The target was Cse2/CasB, a bacterial protein from the type I-E CRISPR-associated Cascade complex. The binder was a 77-residue miniprotein with two helices joined by a loop. All structures and effects on binding described here came from computation, not measurement.

Target sequence: MSNDFSIKRFVNSKIRGLGGSDPSNISPTNRALLAQLRQSISAEPGTVPAVWSATLEGLPDFEGESYRLRVERAVHMVLTQFAMHQQSRSEAMHKEGIPFGQAVRQLAYRMDKERMMETPIYKRFTAMCLSTSIPGLAAHARGIISQLRSEKIPFDYAQFAQDLLDFQQANKTRAVIRRWGRDFSRVTKSDNENITEGDSE

Starting binder sequence: MKKKKRKKLKKELKKVQKKFEKKEKKLFKKLFKLHRKPKGKSKKDKEKIEKLQDKIAKAFDKFIDKVFKIRKKLKKA

A model of the two together, with the target as the first chain:
């Protein structure tokens, strides 16, 4: 039975095993695996043997094939996107406690303080939130995450994996989208300090 | 017949998205202006910021509701 399975714990463990907690000291083996993950962004989950140690190994035998497929899609998407996000960054890009929606707001704010809602990033975030499939969602997410990488903005990939697993379940999709939107609009103590410090006009 | 209904619902979905984007843009502009005040923010200013964030979240919530209702109709069509 797989009743104790946690996609968050699984993804956290996999990112740690890839060296994500100390990215300035990633082993040659892990660097190669991360490169293979980046090359696998557009591939169907489970079809690239080179990345199975990161994406499939250690998954339990799930009771339902449908559930297993949803887990595999979420893990594959998250780990391939993480590998892209972490590329050429000495700071950890996976950071527990920073929701995806908050990271998107940080990016939108840096792009245009006065017109965040007019940024290509916000438009992409909205399109991502309205996606009807994981491949469509992943395409929008890839565009956002590429720019998060450029700005060195981390986020919680373990929570993101849970979000993507839930997103594929009809009775949970709405809650996921609502959470991303609320996290985008929330101003934290750190965000207030940054906005105030940036308001020297 | 079913094709026509699906086309109408997809058009409605686009309208809902556009209306939402306009509303969020207006709310976020107000939020941004309050955050950029040159003097330290008063207790009243901080309360206005929180209220505005709540409006932004509620607008997104309503948008989610409308989208799910339209998608439910598309599934049946």
């Amino acid at each position: 039975m797989s009743n104790d399975f946690s996609i968050k714990r699984f993804v956290n463990s996999k990112i740690r095993g890839l060296g994500g907690s100390d990215p300035s000291n990633i082993s040659p083996t892990n660097r190669a695996l991360l490169a293979q993950l980046r090359q696998s962004i557009s591939a169907e989950p489970g079809t690239v043997p080179a990345v199975w140690s990161a994406t499939l190994e250690g998954l339990p035998d799930f009771e339902g094939e449908s559930y297993r497929l949803r887990v595999e899609r979420a893990v594959h998407m998250v780990l391939t996107q993480f590998a892209m996000h972490q590329q050429s960054r000495s700071e950890a890009m996976h950071k527990e406690g920073i929701p995806f929606g908050q990271a998107v707001r940080q990016l939108a704010y840096r792009m245009d303080k006065e017109r965040m809602m007019e940024t290509p990033i916000y438009k992409r975030f909205t399109a991502m939130c309205l996606s009807t499939s994981i491949p469509g969602l992943a395409a929008h997410a890839r565009g956002i995450i590429s720019q998060l990488r450029s700005e060195k903005i981390p986020f919680d990939y373990a929570q993101f994996a849970q979000d993507l697993l839930d997103f594929q379940q009809a009775n949970k999709t709405r809650a996921v989208i609502r959470r991303w939107g609320r996290d985008f609009s929330r101003v934290t103590k750190s965000d207030n300090e940054n906005i105030t410090e940036g308001d020297s006009e | 017949m079913k094709k026509k209904k699906r086309k109408k619902l997809k058009k409605e979905l686009k309208k809902v998205q556009k209306k939402f984007e306009k509303k969020e843009k207006k709310l976020f502009k107000k939020l941004f202006k309050l955050h950029r005040k040159p003097k330290g923010k008063s207790k009243k200013d901080k309360e206005k910021i929180e209220k505005l964030q709540d409006k932004i979240a509620k607008a997104f919530d309503k948008f989610i509701d409308k989208v799910f209702k339209i998608r439910k109709k598309l599934k049946k069509a």

The site was a largely helical surface spanning target residues R105 to T132 and R174 to about I195. In the starting model, the binder's first helix lay against target Y109, M116, M117 and V187. Its second helix ran along a target helix bearing R174, I177, R178 and R182, and also reached L130. Each trial made one mutation in the binder and was compared with the best design so far, called the working design.

In trial 1, the predicted consequence of D65G was weakened binding. Binder D65, in the second helix, had formed a salt bridge with target R174. Glycine has no charge to offer and tends to destabilize helices, so either effect may have contributed. The variant could not be placed on the target with confidence, and the starting sequence remained the working design.

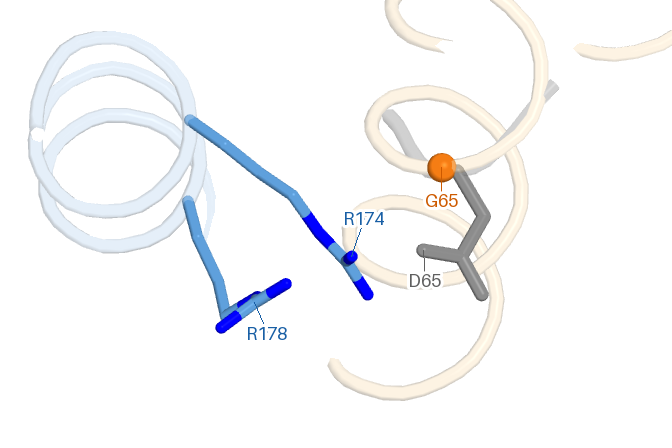
D65G near target R174 and R178, with the variant laid onto the earlier design's pose, the old side chain in gray, the new residue in orange and target residues in blue. Throughout, dashed lines are the polar contacts of just the one model drawn; some don't hold up in repeat predictions, and the text doesn't count them.

With F60A in trial 2, predicted binding suffered greatly. Binder F60, midway along the second helix, had rested against target I177, R178 and G181. A target glycine leaves room on a helix surface that an aromatic ring can fill, and alanine was probably too small to do so. No reliable pose emerged, and F60 was retained.

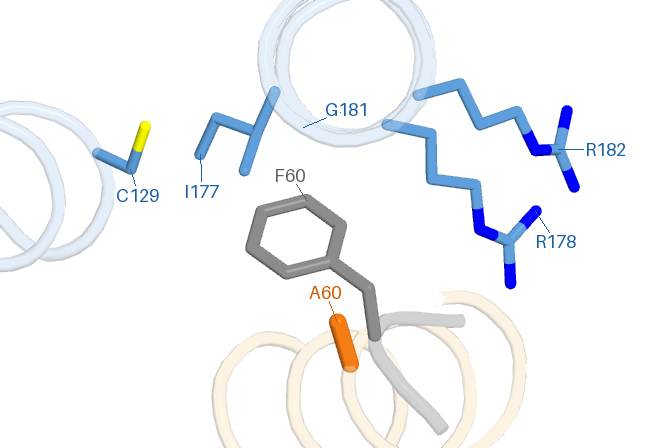
F60A with target C129, I177, R178, G181 and R182.

Trial 3 tested K25Q, and the computed verdict was a large gain. Binder K25, in the first helix, had lain against target M117 and E118 and formed a salt bridge with the latter. Q25 gave up that bridge, hydrogen-bonded to the backbone of target E114 and M117, and packed against R115 and M117. An amide can both donate and accept hydrogen bonds, which plausibly suited this loop and the adjoining helix better than a flexible, charged lysine did.

The surrounding contacts shifted as well. Binder F20 gained contact with target Y122, and binder E21 paired with target K123. Binder F32 moved from target K113 and E114 to M116, while binder Q53 lost contact with target V187. The gain may therefore have reflected a wider reseating of the binder. The K25Q variant became the working design.

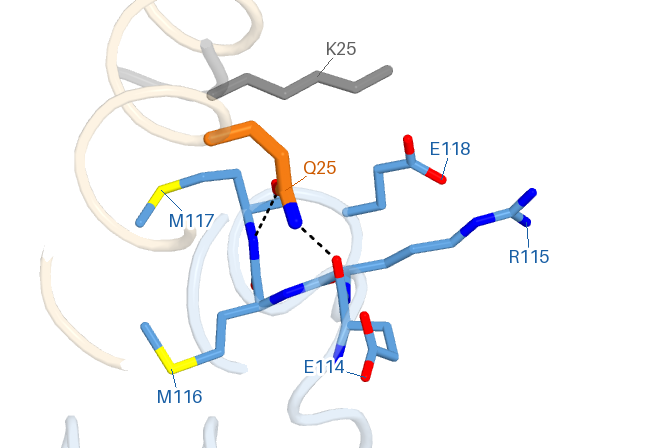
K25Q with target E114, R115, M116, M117 and E118.

In trial 4, Q53M led to much weaker predicted binding. Binder Q53, early in the second helix, had packed against target R186 in the working design. Methionine is similar in length but lacks the amide, and may have been a poor match for this polar loop. The variant had no dependable pose to confirm that reading and was discarded.

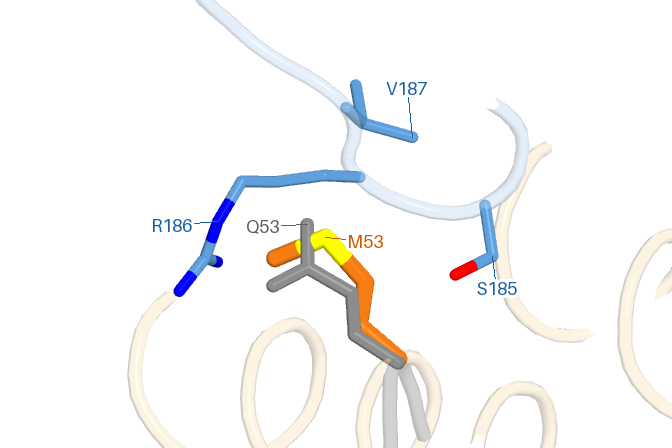
Q53M with target S185, R186 and V187.

When trial 5 applied F60A to the design carrying Q25, modelled binding again suffered greatly. Here the binder's ring had contacted target F125, C129, I177 and G181, spanning both stretches of the site. The alanine variant once more lacked a credible pose. The same result on both backgrounds suggested that F60 served as a hydrophobic anchor, and it stayed in place.

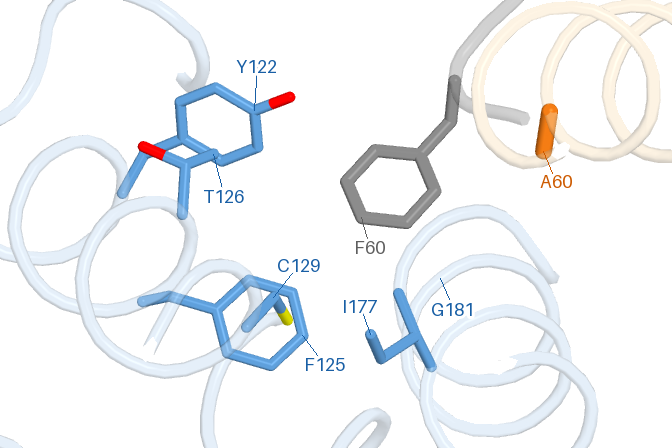
F60A with target Y122, F125, T126, C129, I177 and G181.

For H35F in trial 6, the predicted verdict was neutral. Binder H35, late in the first helix, had packed against target V187 and hydrogen-bonded to its backbone. Phenylalanine kept the packing without the hydrogen bond, and neighboring binder R36 gained a salt bridge with target D199. The hydrogen bond thus appeared dispensable, although the new bridge could have offset its loss. The mutation was not carried forward.

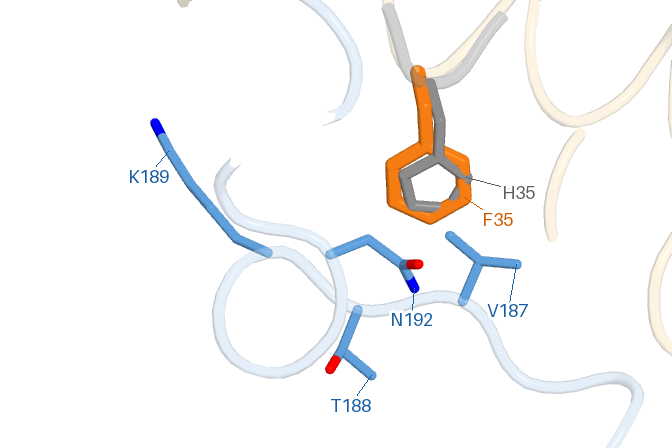
H35F with target V187, T188, K189 and N192.

The computed consequence of D54L, in trial 7, was sharply weakened binding. Binder D54, in the second helix, had formed a salt bridge with target R182. Leucine put a nonpolar group where a carboxylate had met a positive charge, which probably suited this arginine-rich face poorly. The variant's placement was uncertain, and D54 was kept.

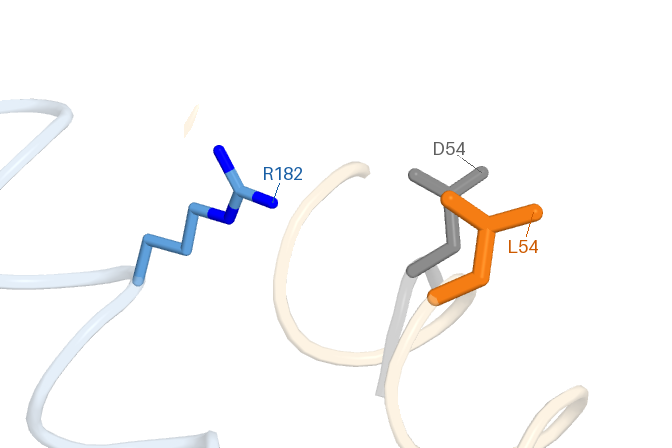
D54L with target R182.

With Q53A in trial 8, expected binding fell steeply. Alanine removed most of the binder side chain that had lain against target R186, and no trustworthy pose was found. Since methionine had fared similarly, neither a long nor a short nonpolar residue replaced glutamine. The shared loss of the amide was a likely cause, although packing alone had been seen at this position in the working design, which stayed unchanged.

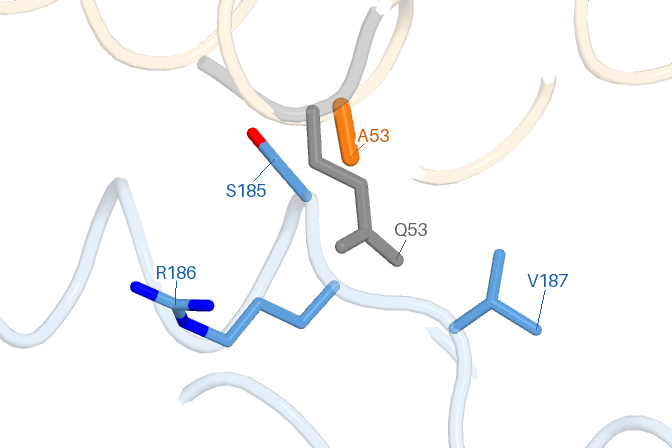
Q53A with target S185, R186 and V187.

Trial 9 examined E21D and returned a large predicted loss. Binder E21, in the first helix, had formed a salt bridge with target K123. Aspartate kept the charge but was shorter by a methylene group, and it only grazed target M117 and Y122. The bridge between binder D54 and target R182, on the other helix, also disappeared. Reach therefore seemed to matter along with charge, and the glutamate was retained.

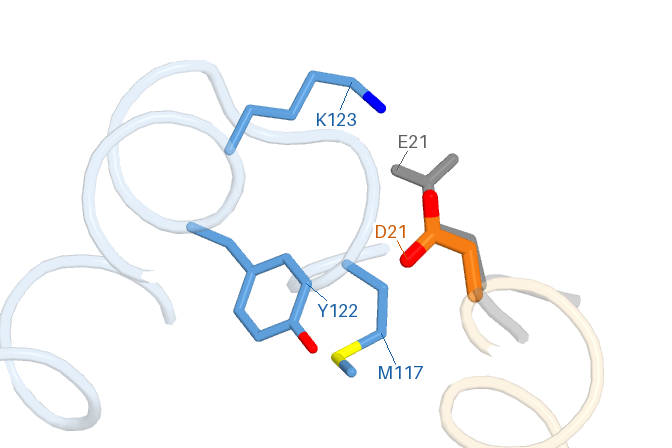
E21D with target M117, Y122 and K123.

In trial 10, Q17S left predicted binding about the same. Binder Q17, in the first helix, had only brushed target T126, and serine made no consistent contact with the target. This peripheral position apparently had little to lose from shortening. The working design did not change.

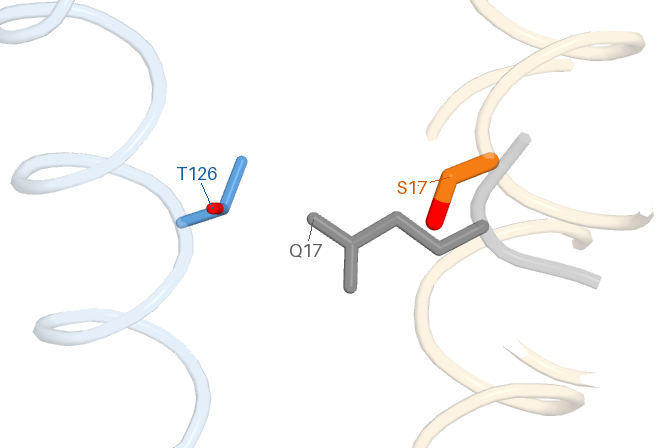
Q17S with target T126.

As for R71N in trial 11, computed binding suffered severely. Binder R71, near the end of the second helix, had hydrogen-bonded to the backbone of target L130. Backbone carbonyls at the end of a helix are good partners for arginine, and the shorter, neutral asparagine was probably unable to reach this one. The variant yielded no convincing pose and was dropped.

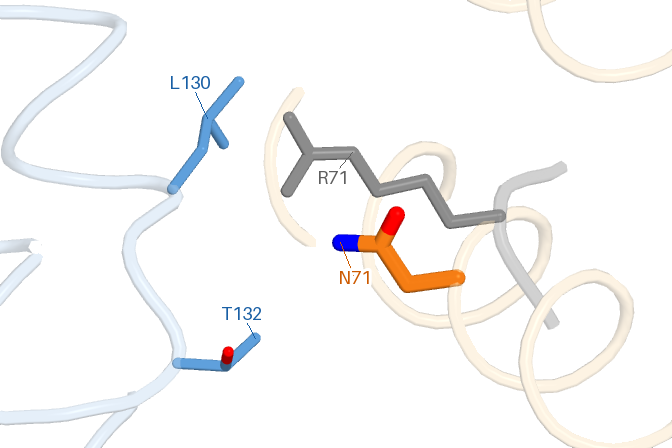
R71N with target L130 and T132.

Trial 12 assessed F28V, and the modelled verdict was a large loss. Binder F28, in the first helix, had sat among target R105, M116, M117, F184 and S185. Like F60, it touched both stretches of the site. Valine is hydrophobic but much smaller and less suited to helices, and it probably left this pocket underfilled. Its pose could not be established, and F28 remained.

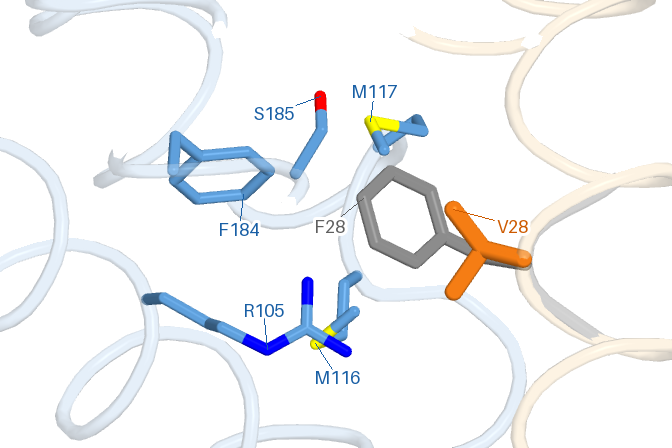
F28V with target R105, M116, M117, F184 and S185.

The predicted consequence of H35S, in trial 13, was weakened binding. Serine still touched target V187 but lost the histidine's backbone hydrogen bond. Elsewhere, binder Q53 gained a hydrogen bond to the backbone of target S185, and binder D65 gained a salt bridge with target R178. However, binder F20, E21 and F60 lost their contacts with target Y122, K123 and F125, respectively. Phenylalanine had lacked the same hydrogen bond without penalty, so serine's small, polar side chain and the accompanying shift were likelier explanations. H35 was kept.

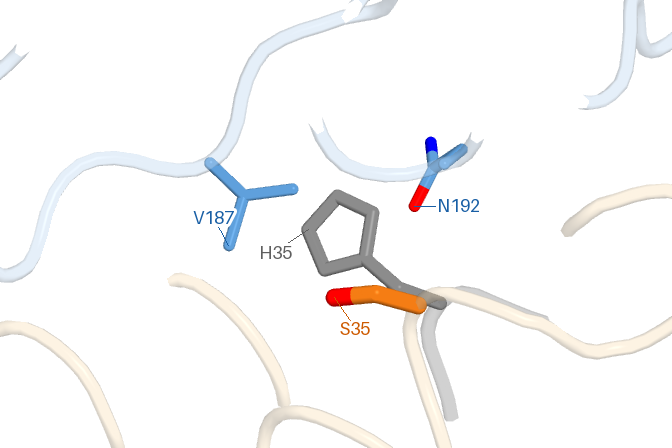
H35S with target V187 and N192.

With F32Y in trial 14, predicted binding improved. Binder F32, in the first helix, had packed against target Y109, M116 and V187, and tyrosine kept the same partners. The contacts alone did not explain the gain, though the added hydroxyl may have suited the polar surroundings near target R105. F32Y joined K25Q in the working design.

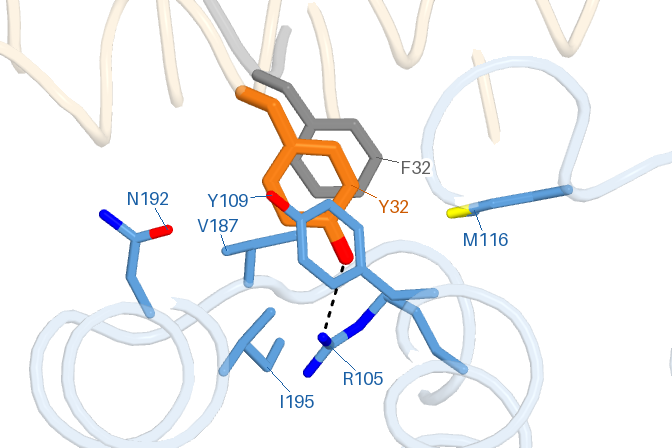
F32Y with target R105, Y109, M116, V187, N192 and I195.

For H35V in trial 15, the computed verdict was neutral. Binder H35 now packed against target V187 and N192, and valine preserved both contacts. Binder D61 also gained a hydrogen bond through its backbone to target R174. Taken with the phenylalanine and serine results, this suggested that position 35 needed some packing surface but not specifically a ring. The mutation was not adopted.

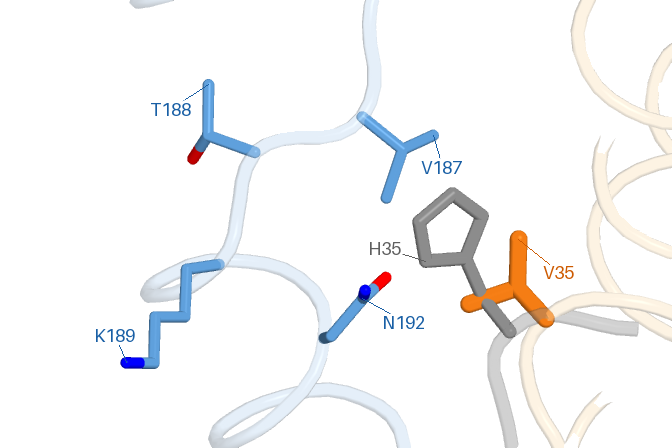
H35V with target V187, T188, K189 and N192.

In trial 16, K39E strengthened predicted binding. Position 39 lay in the binder's loop, and neither lysine nor glutamate held a persistent contact with the target. Nearby, binder H35 gained a hydrogen bond to the backbone of target T188, and binder R36 came to rest against target I195. The effect was presumably indirect: reversing a charge in this lysine-rich binder may have adjusted the loop or eased repulsion from the basic site. The mutation entered the working design.

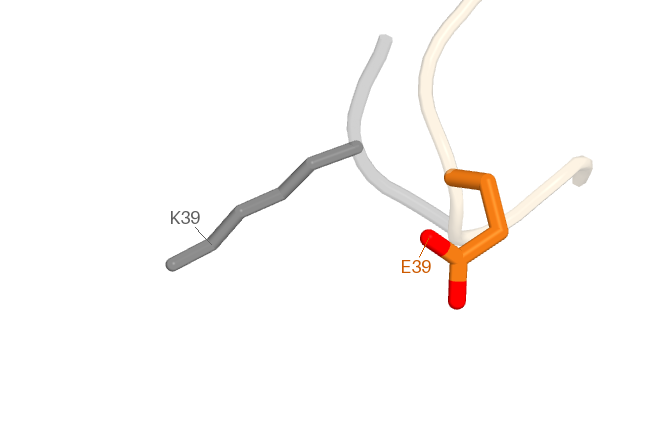
K39E, with no target residue close enough to be drawn.

The best design overall carried K25Q, F32Y and K39E. Its predicted binding was far better than that of the starting design, and its interface was modelled with confidence. In that model, binder Q25 hydrogen-bonded to the backbone of target E114, M116 and M117, and binder Y32 hydrogen-bonded to target R105.

Final binder sequence: MKKKKRKKLKKELKKVQKKFEKKEQKLFKKLYKLHRKPEGKSKKDKEKIEKLQDKIAKAFDKFIDKVFKIRKKLKKA

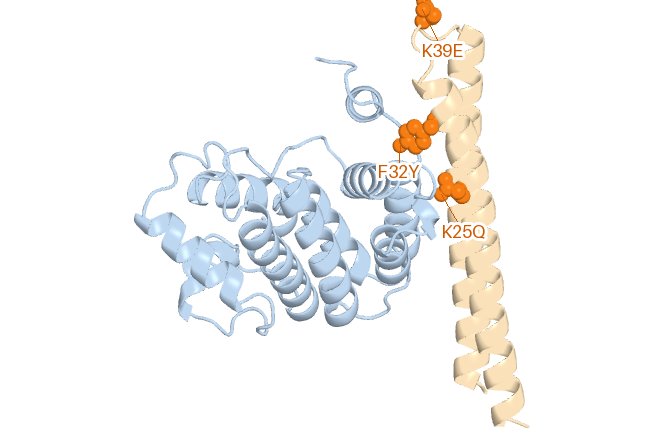
The whole final complex, with the target in pale blue, the binder in pale orange and side chains that differ from the start as orange spheres.

Overall, the predictions favored large aromatic anchors on both binder helices: F28 in the pocket around target M116, M117 and F184, and F60 against target F125, C129, I177 and G181. Binder F63, I64, V67 and F68 extended the hydrophobic contact around target L130, although they were not varied. Along the target backbone, the predictions favored glutamine at binder positions 25 and 53 and arginine at 71. They also favored acidic residues facing the target's positive charges, with binder E21 reaching K123 and D65 meeting R174. Binder D54 was preferred to leucine near target R182, though that bridge was absent from the final model. Tyrosine was preferred at binder position 32 and glutamate at loop position 39, while position 35 accepted histidine, phenylalanine or valine, and position 17 tolerated serine. The changes to avoid, according to these predictions, were shrinking the aromatic anchors, shortening E21 or R71, making Q53 or D54 nonpolar, and placing glycine at 65 or serine at 35.